# A helical minibinder against a cyanobacterial DUF5615 protein

The target was a DUF5615 domain-containing protein from Cyanobacteriota.

Target sequence: MTIAALYTDEDMSALVATLLRARGLDITTVPEQATLGKTDREQLEFAASTRRRILTHNRVDFERLHLQYMEEDKQHSGIIVVPQKNAYEVAQRIGILVSALTIEEIRNQLLYA

Starting binder: MKEELRKQIKILLERKENQEKQYKKVKKAAEETGDKSFLKYMKEEFKKKDAAYNEVILEVAKKLLKA

Predicted starting complex, target first:
């Protein structure tokens, strides 16, 4: 029953990250991990290798990656597609997603906030 | 016959079913918040994701029939 660990790209609002941390979530970012310049596939692989759910604004590319992983029988720790919206609203929705589901239920899932 | 392709279809069907189950759990939790725009958004995105699973399953099934 561990708290969900999250990973997000540099485009995610700093306010969103702050609000998620205030909810007790463990979140880290591309700048903090020095993973800038990786492709979307490489970012997903990094998040999976560190057992973190990836938060992304890039819906289309990560939808495609998710299905490619299914076809290739590859695993990831979860993808959460985050719209460009009010940070408080987004953080609340992400909170609902990660509290309603266990880490095992989020594994290999594509979720929409 | 390609056993790998059959295994892929089984995995895809299982994951399609699991993601629907998870959608229902999140929907129930979100209903308690009264956030109607989130519920509408989630329903629309679930339909797109379910259709994408169906598309990939069909593609793999076509490959299996050609093997």
């Amino acid at each position: 029953m561990t708290i969900a660990a999250l990973y997000t790209d540099e485009d995610m609002s700093a306010l969103v990250a702050t609000l998620l941390r205030a909810r007790g979530l463990d979140i880290t970012t591309v700048p903090e991990q020095a993973t800038l310049g990786k492709t979307d596939r490489e970012q997903l692989e990094f998040a999976a290798s560190t057992r973190r759910r990836i938060l992304t604004h890039n819906r289309v590319d990560f939808e495609r990656l998710h299905l490619q992983y299914m076809e290739e029988d590859k695993q990831h720790s979860g993808i959460i597609v985050v719209p460009q919206k009010n940070a408080y609203e987004v953080a609340q929705r992400i909170g609902i997603l990660v509290s309603a589901l266990t880490i095992e239920e989020i594994r290999n899932q594509l979720l929409y906030a | 016959m390609k056993e790998e392709l059959r295994k892929q279809i089984k995995i895809l069907l299982e994951r399609k079913e699991n993601q629907e189950k998870q959608y229902k759990k999140v929907k129930k939790a979100a209903e308690e918040t009264g956030d109607k725009s989130f519920l509408k958004y989630m329903k629309e995105e679930f339909k797109k994701k379910d259709a994408a699973y169906n598309e990939v399953i069909l593609e793999v099934a076509k490959k299996l029939l050609k093997a």

All structures were computed, and each mutation's effect on binding was predicted rather than measured.

## The surface around target Ile96

The first trial, Phe38Ala, removed a ring on the binder's second helix that lay against target Arg93, Ile96, Leu97 and Ala113. The variant was a poorer predicted binder and was dropped. It could not be placed reliably on the target, probably because a methyl group covered too little of this largely nonpolar patch.

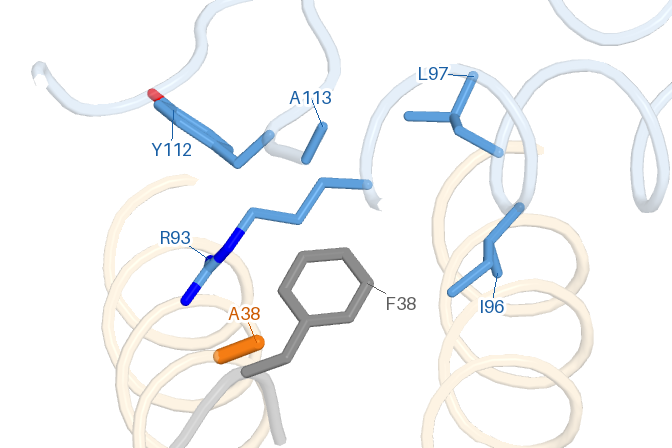
Phe38Ala near target Arg93, Ile96, Leu97 and Ala113, with the old side chain gray, the new one orange and target residues blue. Each close-up shows one of several predicted models, with close polar atoms joined by dashes; the text counts only contacts that most of the models share.

Val26Ile+Asp35Ser+Tyr53Ala altered a valine touching target Leu97 and Leu101, a loop aspartate salt-bridged to target Arg93 but near Glu89, and a tyrosine resting on target Met70. The combination ranked about level, so the starting design remained the running best. Ile26 kept the valine's partners, Ser35 only grazed Glu89, and Ala53 had no lasting contact. Relief of charge repulsion may have offset the lost interactions.

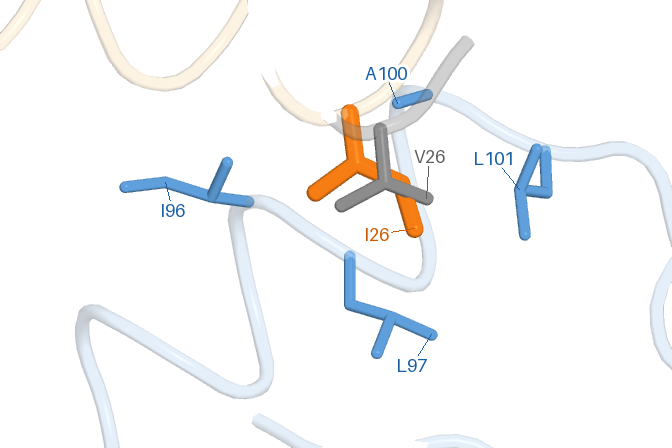
Val26Ile beside target Leu97 and Leu101.

## The target's Asp73 loop

Ile11Ser replaced a first-helix residue that just brushed target Asp73. It brought a predicted gain and became the running best. Ser11 hydrogen-bonded to Asp73, and binder Arg15 gained a hydrogen bond to the backbone of target Lys74. A small hydroxyl group plausibly suited the carboxylate better than a branched hydrocarbon did.

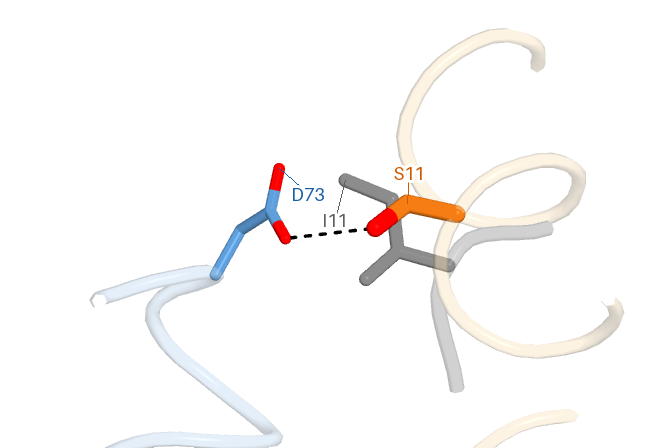
Ile11Ser next to target Asp73.

Arg15Gln exchanged the arginine that held both target Asp73, through a salt bridge, and the Lys74 backbone. The mutation was predicted to be severely damaging and was discarded. Gln15 lay against target Met70 instead, while binder Gln8, Ser11 and Leu12 lost their contacts with target Glu71, Asp73 and Met70, respectively. Arginine's reach and charge apparently organized this whole end of the interface.

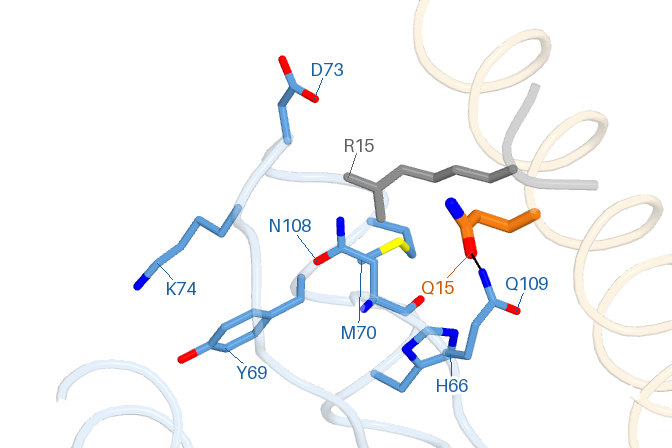
Arg15Gln among target Met70, Asp73 and Lys74.

## Along the binder's second helix

Phe38Ser put a hydroxyl in place of the ring covering target Arg93, Ile96, Leu97 and Ala113. By the model, this variant was far less likely to bind, and it was set aside. No dependable binding arrangement emerged; serine was presumably too small and polar for the patch.

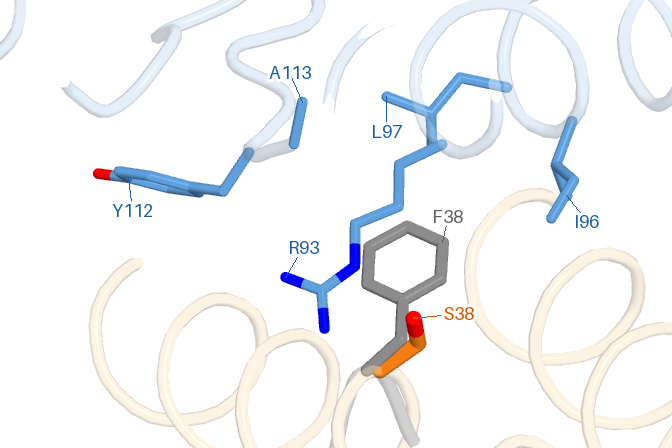
Phe38Ser, overlaid on the earlier design's pose, near target Arg93, Ile96, Leu97 and Ala113.

Phe38Leu offered the same target residues an aliphatic side chain. It ranked much lower, and Phe38 stayed. The binder's placement was again uncertain, suggesting that in this design hydrophobicity alone could not replace the ring's broad surface.

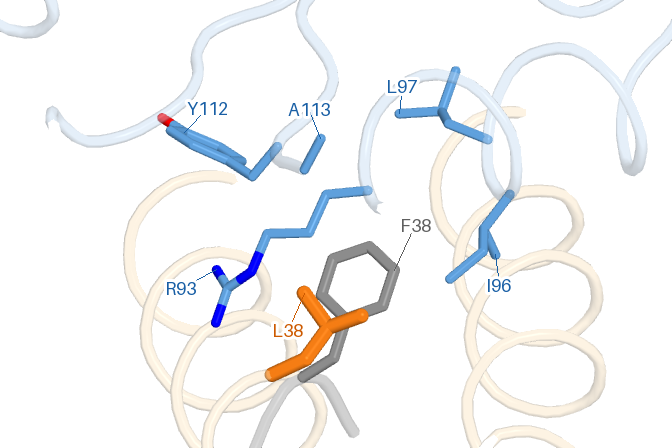
Phe38Leu facing target Arg93, Ile96, Leu97 and Ala113.

Val56Ile enlarged a side chain that leaned on target Glu71. It was predicted to be tolerated, without displacing the running best. Ile56 made only glancing contact with target Leu67, Met70 and Glu71, so the extra carbon seemed to add little.

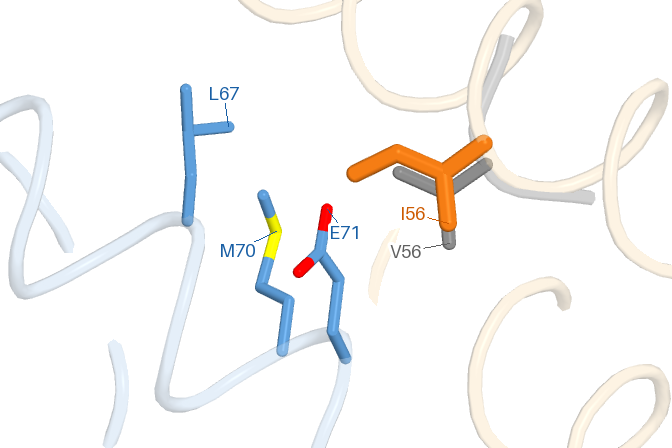
Val56Ile opposite target Leu67, Met70 and Glu71.

Glu45Arg reversed the charge of a residue that lay on target Tyr112, salt-bridged to Arg59 and close to the like-charged Glu63. The result was a better predicted binder and was carried forward. Arg45 kept the Tyr112 contact and paired with Glu63, although it now sat near the positive Arg59. Farther along, binder Ala52 met target Leu67, and binder Tyr53 hydrogen-bonded to target His66. Removing the acid beside Glu63 may have let the helix settle more closely.

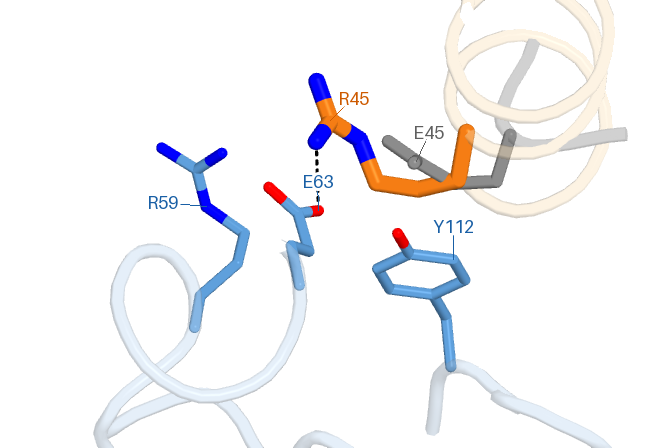
Glu45Arg with target Arg59, Glu63 and Tyr112.

## From target Asp73 across to Tyr112 and Ile96

Lys7Arg+Gln8Arg+Lys49Leu changed a lysine with no regular partner, a glutamine hydrogen-bonded to the backbone of target Glu71, and a lysine bonded to that of target Leu110. Together they ranked higher and formed the new running best. Arg7 made a salt bridge to target Asp73, while binder Ser11 and Arg15 lost their bonds to that residue. Arg8 preserved the Glu71 bond, and Leu49 nestled against target Leu110 and Tyr112. Either the added charge near an acidic loop or the nonpolar packing could have helped.

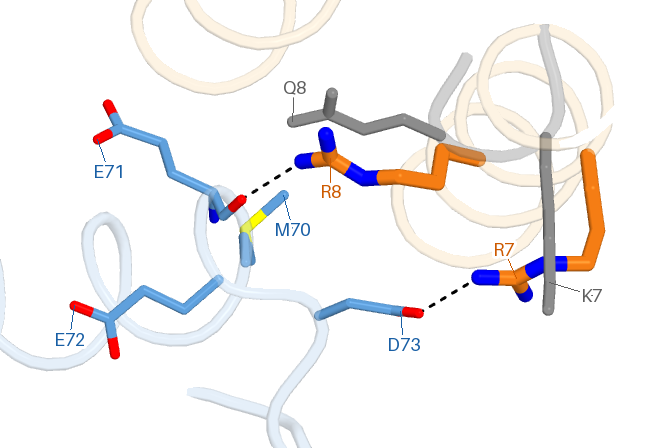
Lys7Arg and Gln8Arg near target Glu71 and Asp73.

Arg7Lys reverted the arginine that had just paired with target Asp73. Predicted binding hardly changed, and Arg7 was retained. Lys7 did not keep the salt bridge, which suggested that the preceding gain owed more to Arg8, Leu49 or both.

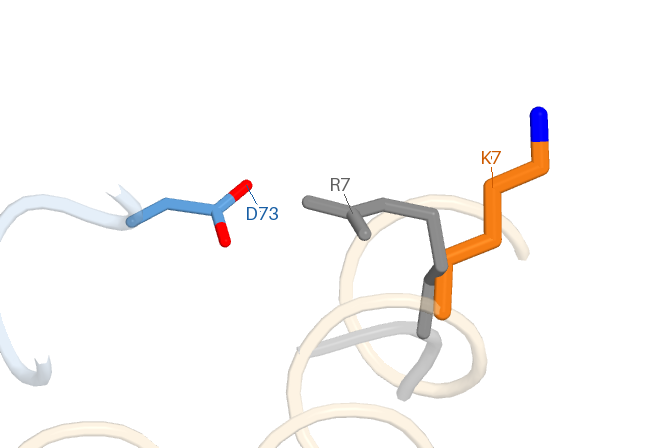
Arg7Lys beside target Asp73.

Arg45Tyr replaced the residue that touched target Arg59 and Tyr112 and formed a salt bridge with Glu63. The variant ranked about the same and was not adopted. Tyr45 still lay against Arg59 and Tyr112, and binder Tyr41 gained a hydrogen bond to the backbone of target Val81. The salt bridge thus appeared dispensable: what arginine and tyrosine shared was a large side chain without glutamate's negative charge.

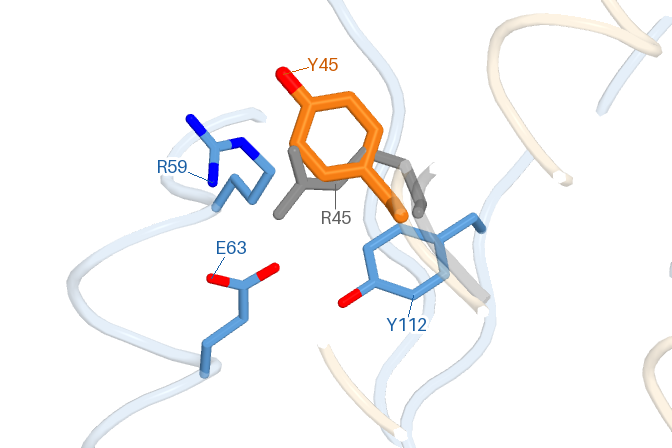
Arg45Tyr amid target Arg59, Glu63 and Tyr112.

Leu12Met+Asp35His+Phe38Leu altered the leucine on target Met70, the aspartate near target Glu89, and the ring then touching target Arg93, Ile96 and Ala113. The set was predicted to be neutral, leaving the running best in place. Met12 and Leu38 kept their predecessors' partners, and His35 settled against target Gln92, Arg93 and Ile96. Leucine at 38 had been very costly earlier; here His35 may have supplied the missing surface, or the intervening mutations may have steadied the complex.

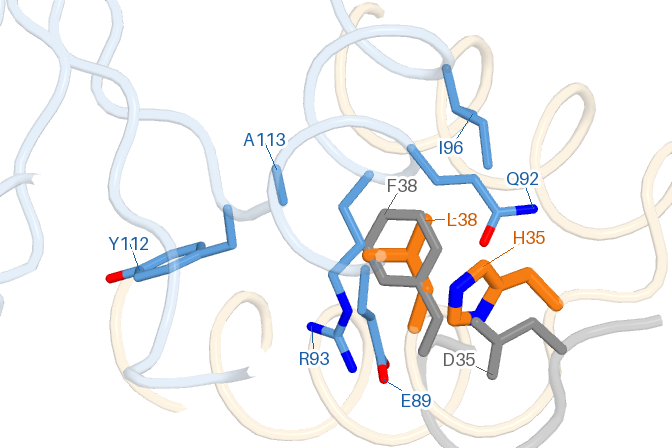
Phe38Leu and Asp35His near target Gln92, Arg93, Ile96 and Ala113.

Glu4Asp shortened an acidic side chain close to target Asp73. It gave neither a predicted gain nor a loss and was not kept. Asp4 stayed clear of the target, and binder Arg7 lost its salt bridge to Asp73, another sign that this pairing mattered little.

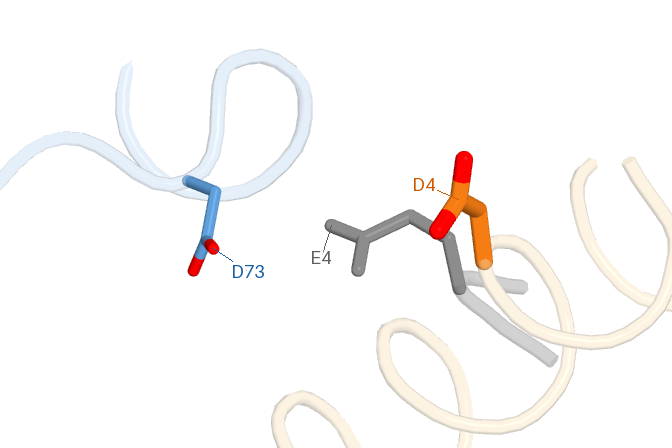
Glu4Asp near target Asp73.

## The target's Gln109 strand and the rim

Gln19Met+Leu49Met+Val56Ser replaced a glutamine hydrogen-bonded to the backbone of target Leu110, the leucine on target Leu110 and Tyr112, and the valine on target Leu67 and Glu71. This was a predicted loss, so the running best stood. Met19 only skimmed target Gln109, Met49 retained just Tyr112, and Ser56 scarcely reached target Met70. Binder Tyr53 also lost its packing against target His66 and Leu67. A looser second helix was a plausible cause, but no single mutation could be blamed.

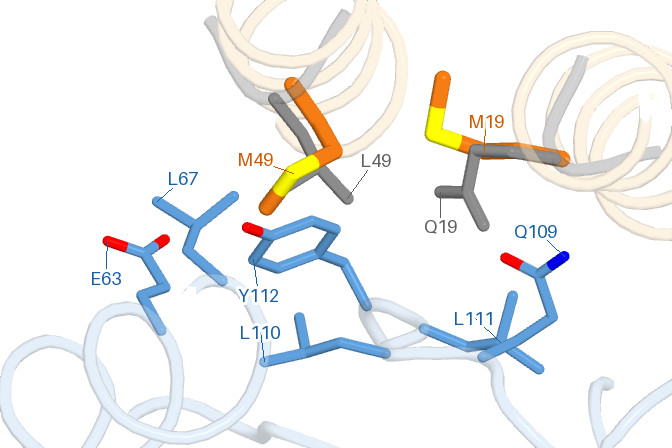
Leu49Met and Gln19Met by target Gln109, Leu110 and Tyr112.

Gln19Ser+Lys62Ile changed the same Leu110-bonded glutamine and a lysine with no persistent target contact. The pair was predicted to be advantageous and became the running best. Ser19 hydrogen-bonded through its own backbone to target Gln109, while Ile62 remained out of contact. A smaller residue at 19 might have eased the approach to the strand, but the contacts did not clearly explain the gain or divide the credit.

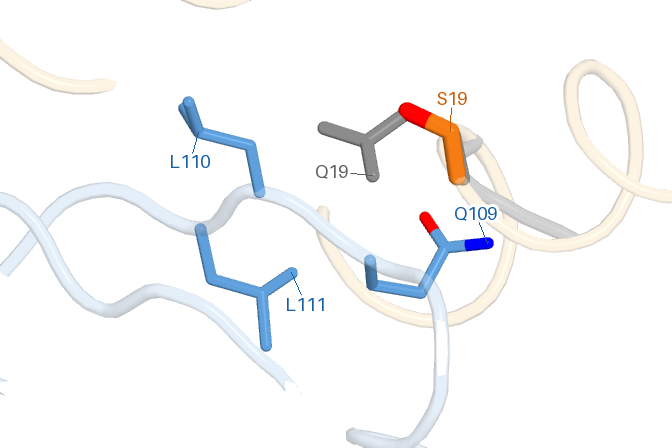
Gln19Ser alongside target Gln109, Leu110 and Leu111.

Ser37Asp added a charge where serine had lightly touched target Glu89 and Arg93. The model found the variant about as likely to bind, and Ser37 remained. Asp37 merely brushed Arg93, probably too peripherally to matter.

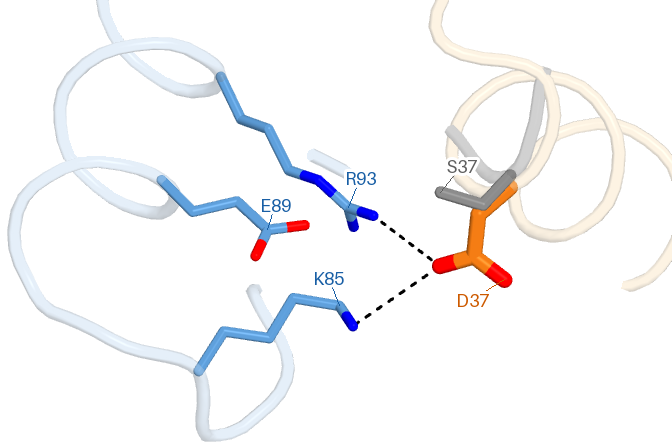
Ser37Asp near target Lys85, Glu89 and Arg93.

## The interface as a whole

The best design carried Lys7Arg+Gln8Arg+Ile11Ser+Gln19Ser+Glu45Arg+Lys49Leu+Lys62Ile. It ranked far higher than the start, and its interface was modelled with confidence.

Final binder: MKEELRRRIKSLLERKENSEKQYKKVKKAAEETGDKSFLKYMKERFKKLDAAYNEVILEVAIKLLKA

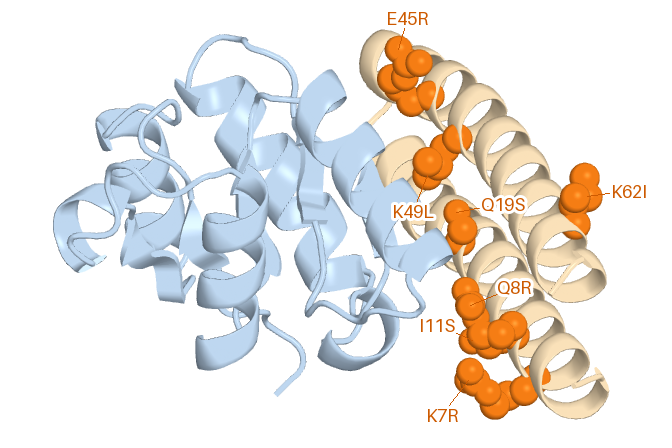
The final complex, with the target pale blue, the binder pale orange and side chains that differ from the start as orange spheres.

The predictions favored a binder held at two separate sites. At the target's Asp73 loop, they favored arginine at binder position 15, reaching the Lys74 backbone, and serine over isoleucine at 11. Arg8, which finally bonded to Asp73 and the Met70 and Glu71 backbones, suited this site too. On target Arg93, Ile96 and Ala113, they favored phenylalanine at binder position 38, with Val26 covering the adjacent target Leu97 and Leu101.

Between these sites, the preferred designs placed arginine or tyrosine at 45 and leucine at 49 against target Tyr112, and Tyr53 and Val56 along the target's Leu67 helix. The support for Leu49, like that for Ser19, came only from combined mutations. Binder positions 4, 7 and 37 were indifferent to the changes tried.

The predictions argued against glutamine at 15, glutamate at 45, small residues at 38, and the combination of methionines at 19 and 49 with serine at 56. Leucine at 38 was tolerated only in a later design with accompanying mutations.